The binder covers a patch of an acyl carrier protein from Omnitrophica bacterium, where an acidic stretch, a glycine-rich loop and the start of a helix lie side by side. All structures and outcomes here are computed, and none has been tested by experiment.

Target: MKTDEILHVIYDVIDDFNEEYDDYHLEKNPNTILFGPGRQLDSLGFVNLIVAVEERLCDETGQSLTLADEKAMSRQNSPFRTIATLSEYIQSRLEEQS

Starting antibody Fv: VH: EVQLVQSGAEVKKPGASVKVSCKASGYTFTSRSIYWVRQAPGQGLEWIGEILPYNGLTNFNEKFKSRATLTVDTSTSTAYLELSSLRSEDTAVYYCARGTHMEYWGQGTLVTVSS VL: DIQMTQSPSSLSASVGDRVTITCKASQNVDGDLAWFQQKPGKAPKGLIYSYDKLQSGVPSRFSGSGSGTDFTLTISSLQPEDFATYYCQQSSILKYTFGQGTKVEIK

Numbering runs sequentially along each chain. Binder residues are marked VH or VL, and unmarked residues are the target's. Each variant is built on and compared with the incumbent, the best design so far.

The first variant is VH Ser31→Phe + VH Asn59→Phe + VH Thr100→Gln + VL Asp30→Ser. VH Ser31 hydrogen-bonds to Asp23 and Tyr24, VH Asn59 grazes Leu44, VH Thr100 bonds to Arg39 and Gln40, and VL Asp30 rests on Gln76. The variant is predicted to bind far worse. No reliable pose emerges, so the cause cannot be traced.

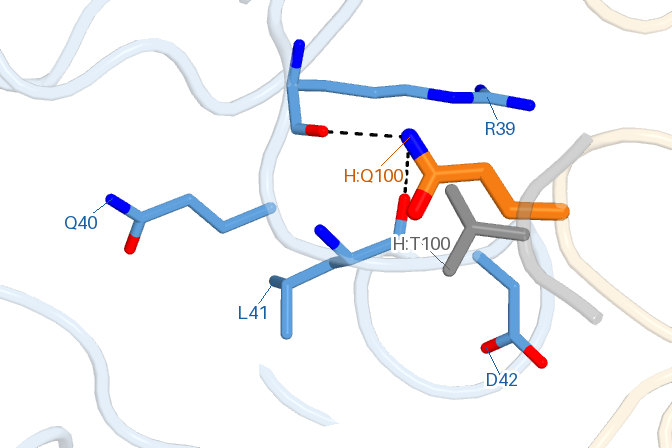
VH Thr100→Gln beside Arg39, Gln40 and Asp42, with old side chains gray, new ones orange and target residues blue. Here and below, any dashes link polar atoms that lie close in one sampled model; the description keeps to bonds found in a majority of the models.

VH Ser31→Asp + VH Tyr54→Arg changes two residues that lie against Tyr21, the tyrosine also hydrogen-bonding to Glu20. The pair is predicted to bind better and becomes the incumbent. VH Asp31 bonds to the backbone of Asp22 and Asp23, and VH Arg54 to that of Glu20. These bonds may outweigh the like charges around the new aspartate, though neither mutation can be credited alone.

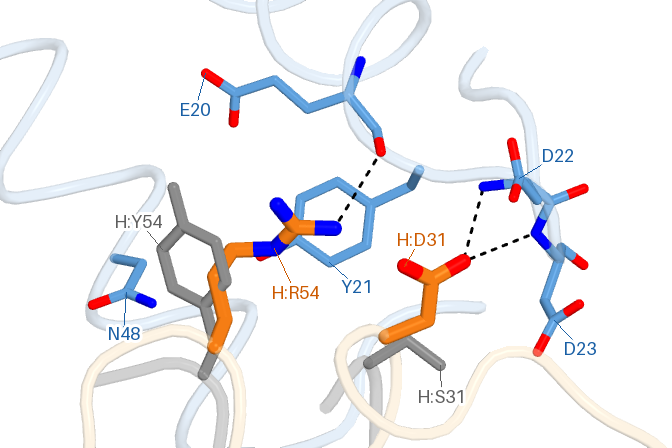
VH Ser31→Asp + VH Tyr54→Arg along Glu20 to Asp23.

In VH Ser33→Phe + VH Leu52→Ser, the original serine makes two hydrogen bonds with Asp42 and the leucine lies on Leu44. Predicted binding is worse. The binder shifts pose, putting VH Phe33 against Val47, Val51 and Met73, which suggests that the old contacts help position it.

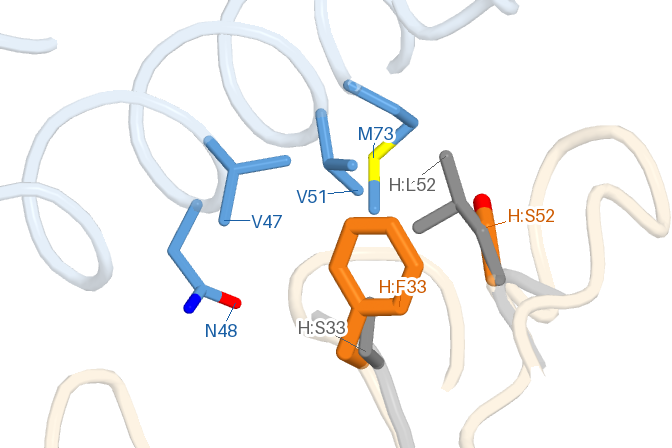
VH Ser33→Phe + VH Leu52→Ser near Val47, Val51 and Met73, with the old binder laid onto the variant's pose.

VL Asp30→Asn + VL Tyr96→Gln replaces a residue skimming Phe35, Arg75 and Gln76 and another hydrogen-bonded to Ser43. The variant is predicted to bind about as well and is not kept. VL Asn30 bonds to the Met73 backbone and VH Glu50 picks up Ser43, perhaps offsetting the lost tyrosine bond.

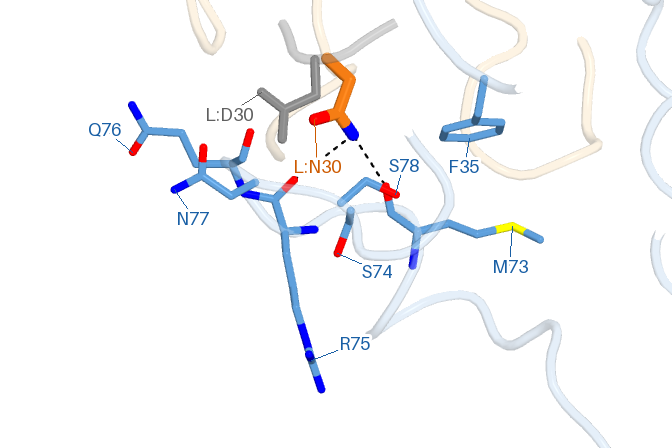
VL Asp30→Asn near Phe35, Met73 and Gln76.

VL Leu94→Glu alters a side chain resting on Leu44 and Val47. This single mutation is predicted to bind worse. Glutamate retains only Val47, and its charge probably suits this hydrophobic surface poorly.

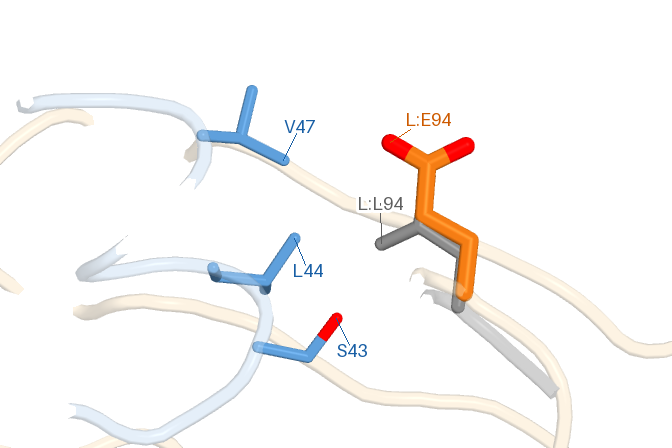
VL Leu94→Glu beside Ser43, Leu44 and Val47.

Next is VH Thr28→Leu + VH Leu52→Met + VH Arg54→Asp + VH Asn55→Asp. The originals contact Asp22, Leu44, Glu20 and Asn48 respectively, all but the leucine through hydrogen bonds. The model predicts far worse binding. The Leu44 and Asn48 contacts survive, but VH Leu28 cannot bond to Asp22 and VH Asp54 sits close to Glu20. The lost bond and added repulsion are plausible causes.

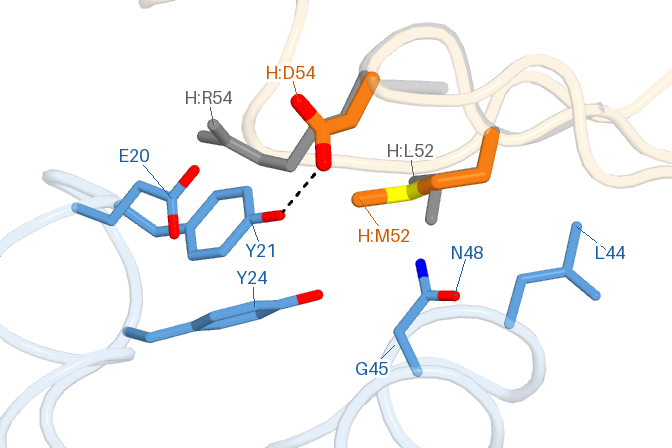
VH Leu52→Met + VH Arg54→Asp near Glu20, Tyr21 and Leu44.

VH Leu52→Phe + VL Asp32→Leu + VL Lys53→Thr + VL Ser92→Thr follows. VH Leu52 touches Leu44, VL Asp32 forms a salt bridge with Arg39, VL Lys53 has no stable partner and VL Ser92 brushes Ser43. Binding is predicted to be better, and all four are carried forward. VH Phe52 spans Tyr21, Leu44 and Gly45, while VL Leu32 covers Phe35, Gly36 and Arg39. With the threonines contributing little contact, broader nonpolar packing seems to repay the lost salt bridge.

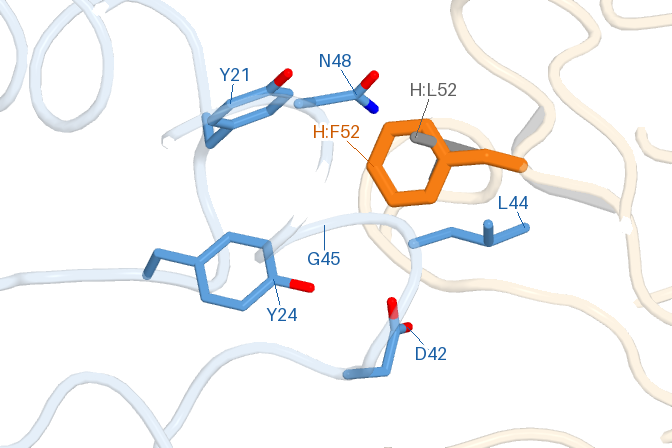
VH Leu52→Phe among Tyr21, Leu44 and Gly45.

VH Tyr35→His + VH His101→Asn concerns residues that only graze Asp42 and Arg39, respectively. The pair is predicted to bind far worse. Neither replacement holds a target contact, but such small losses hardly explain the result. The originals may support the binder's own loops.

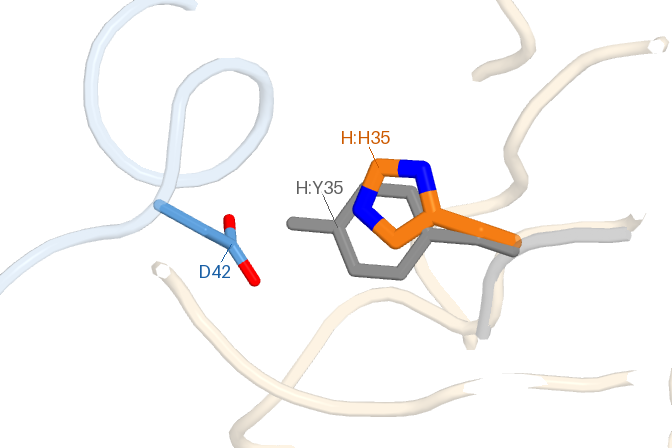
VH Tyr35→His near Asp42.

With VH Tyr35→Lys + VL Leu32→Thr, the tyrosine again starts at the edge of Asp42, and the leucine on Phe35, Gly36 and Arg39. The prediction is for far worse binding. VH Lys35 gains a salt bridge with Asp42, but VL Thr32 keeps only Gly36. Lost packing, removal of the tyrosine, or both may outweigh the new charge pair.

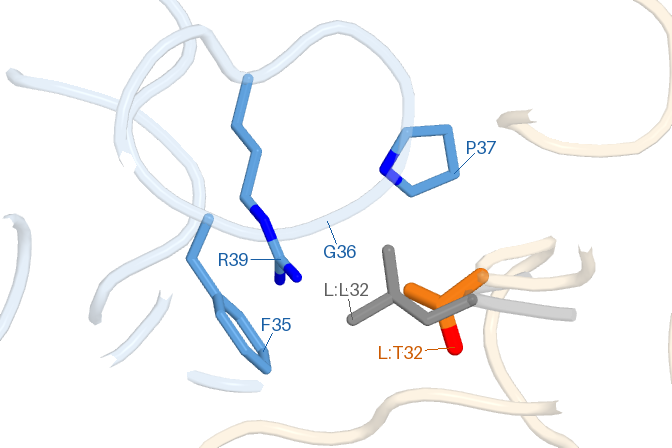
VL Leu32→Thr beside Phe35, Gly36 and Arg39.

The next variant is VH Thr28→Val + VL Gly31→Pro + VL Leu32→Ile + VL Ile93→Val. VH Thr28 bonds to Asp22, VL Gly31 brushes Pro37, and VL Leu32 and VL Ile93 share Phe35, the latter also reaching Phe46 and Met73. It is predicted to bind worse. VL Pro31 settles on Pro37, but the Asp22 bond goes, VL Ile32 keeps only Phe35 and VL Val93 loses Phe46. These modest changes of shape and polarity probably add up.

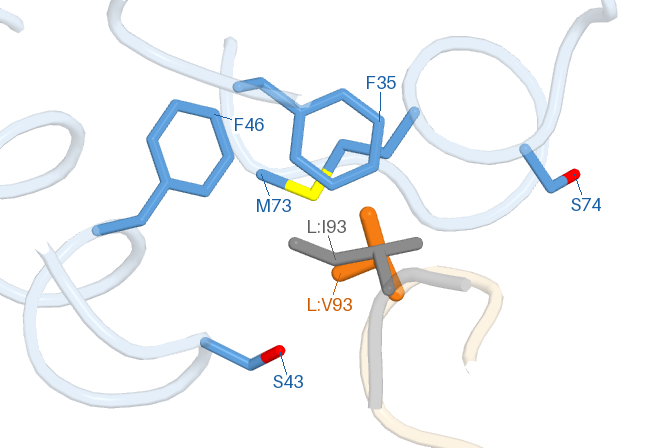
VL Ile93→Val near Phe35, Phe46 and Met73.

VL Gln55→Glu changes a residue with no lasting target contact. Predicted binding is essentially unchanged, and the incumbent stays. The glutamate finds no partner either, so its charge is probably too distant to matter.

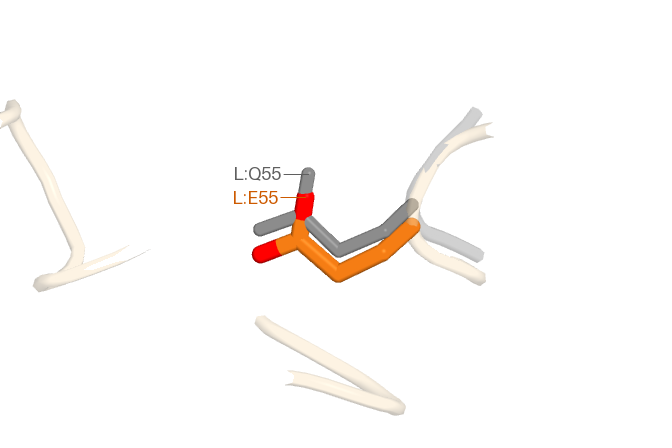
VL Gln55→Glu, with no target residue near enough to draw.

VH Arg32→Ser shortens a side chain that hydrogen-bonds to the backbone of Asp23 and Gln40. The result is predicted to bind better and takes over as incumbent. Serine only skims Tyr24 and Asp42, but VH Asp31 now lies against Tyr24 and VH Thr100 against Gln40. Removing bulk apparently lets the neighbours sit closer.

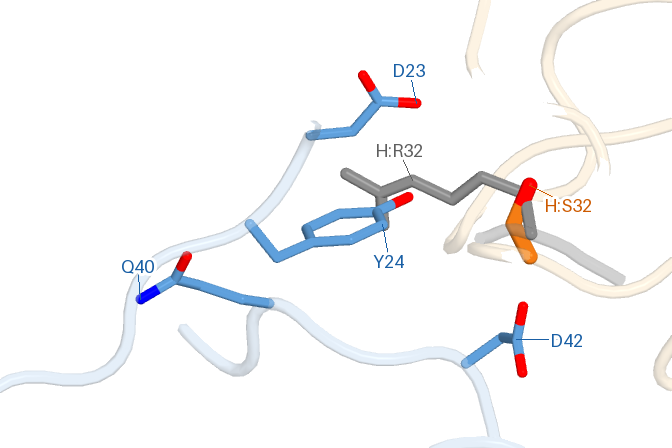
VH Arg32→Ser among Asp23, Tyr24, Gln40 and Asp42.

VH Ser32→Tyr + VL Leu94→Gln replaces that lightly engaged serine and the leucine, now on Ser43 and Val47. Far worse binding is predicted. VH Tyr32 meets Asp23 and Tyr24, VH Thr28 loses its Asp22 bond, and VL Gln94 keeps only Val47. This fits both a preference for a small residue at VH 32 and one for a nonpolar residue at VL 94.

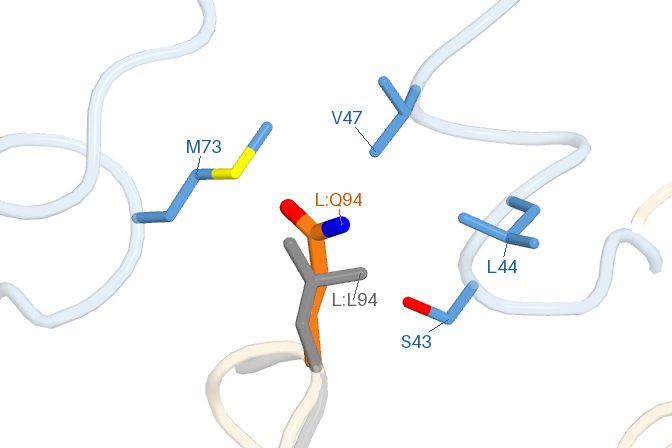
VL Leu94→Gln near Ser43, Leu44 and Val47.

VH Phe52→His swaps the ring that touches Tyr21, Leu44, Gly45 and Asn48. The variant is predicted to bind about equally well and is not adopted. Histidine retains only Leu44, but new hydrogen bonds from VH Ser32 to Tyr24 and VH Arg54 to Tyr21 may compensate. The wider reach of phenylalanine appears dispensable.

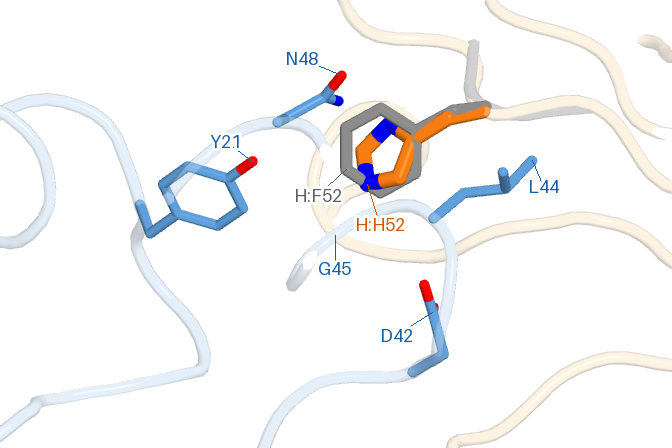
VH Phe52→His beside Tyr21, Leu44 and Asn48.

In VH Asn59→Thr + VL Leu32→Phe, the asparagine lightly touches Leu44 and the leucine lies on Phe35 and Gly36. Binding is predicted to be worse. Yet VH Thr59 sits more firmly on Leu44, and VL Phe32 adds Arg39. VH Glu50 comes near the like-charged Asp42, but the contacts offer no clear explanation.

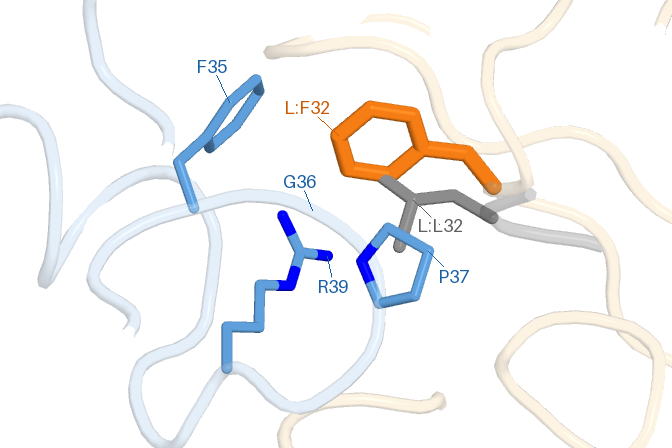
VL Leu32→Phe against Phe35, Gly36 and Arg39.

VH Asp31→Ser + VH Phe52→His + VH Arg54→Lys + VH Thr100→Ile involves three residues that touch Tyr21, plus the threonine bonded to the Gln40 backbone. The combination is predicted to bind far worse. VH Lys54 forms a salt bridge with Glu20, but VH Ser31 lacks the aspartate's backbone bonds and VH Ile100 loses the Gln40 bond and Arg39 packing. Since histidine alone was tolerated, these losses are the likelier cause.

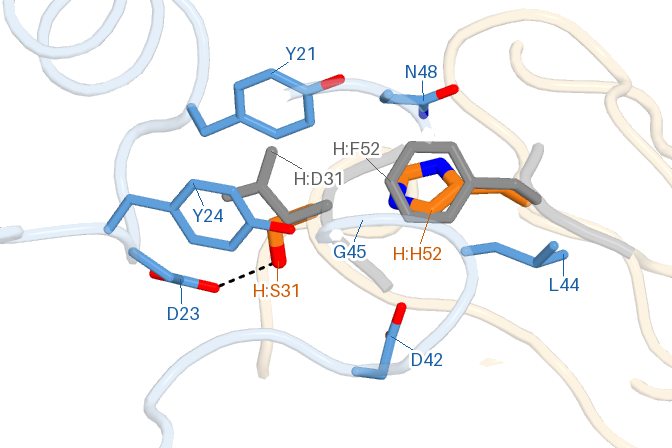
VH Asp31→Ser + VH Phe52→His near Tyr21, Asp23 and Leu44.

VH Thr28→Asn + VL Ser50→Arg + VL Ser91→Asp + VL Tyr96→Lys replaces hydrogen-bond partners of Asp22, Asp23 and Ser43, a serine on Pro37 and another grazing Arg39 and Ser43. This variant is predicted to bind far worse. It yields no dependable pose, so any harm from the three new charges remains conjecture.

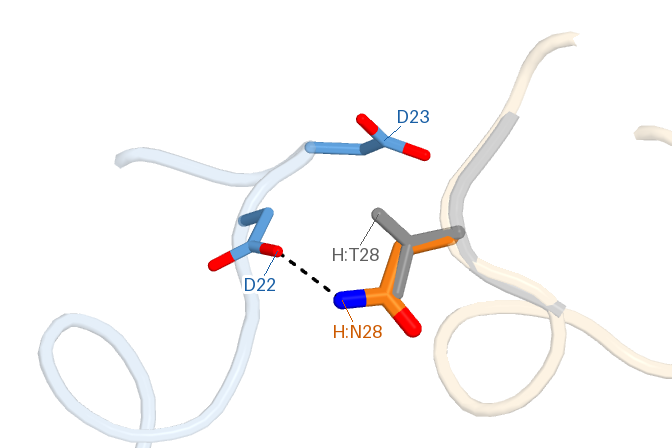
VH Thr28→Asn beside Asp22 and Asp23.

The best design overall is the incumbent, carrying VH Ser31→Asp + VH Arg32→Ser + VH Leu52→Phe + VH Tyr54→Arg + VL Asp32→Leu + VL Lys53→Thr + VL Ser92→Thr. It is predicted to bind far better than the start, with a confidently modelled interface.

Final sequence: VH: EVQLVQSGAEVKKPGASVKVSCKASGYTFTDSSIYWVRQAPGQGLEWIGEIFPRNGLTNFNEKFKSRATLTVDTSTSTAYLELSSLRSEDTAVYYCARGTHMEYWGQGTLVTVSS VL: DIQMTQSPSSLSASVGDRVTITCKASQNVDGLLAWFQQKPGKAPKGLIYSYDTLQSGVPSRFSGSGSGTDFTLTISSLQPEDFATYYCQQSTILKYTFGQGTKVEIK

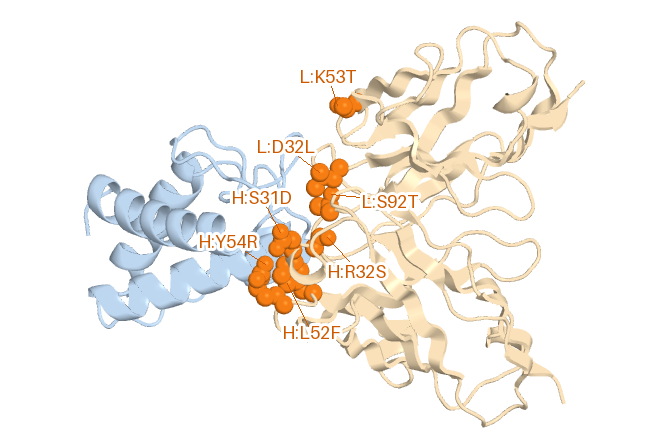
The final complex, with the target pale blue, the binder pale orange and side chains that differ from the start as orange spheres.

On this target, the predictions favor compact hydrogen-bonding residues along the polar surface: VH Thr28 and VH Asp31 at Asp22 and Asp23, VH Ser33 at Asp42, and VH Thr100 at the Gln40 backbone, with a small residue at VH 32 to leave them room. They favor a ring at VH 52 over Leu44, arginine at VH 54 beside Tyr21, and aliphatic side chains at VL 32, VL 93 and VL 94 against Phe35, Met73 and Val47.

They weigh against polar residues at VL 94, bulk at VH 32 or VH 33, an acid facing Glu20 and replacing VH Tyr35. New salt bridges do not rescue variants that give up packing or backbone bonds. The small residue at VH 32 and the nonpolar one at VL 94 have support from single mutations, while the other preferences are inferred from combinations and are less certain.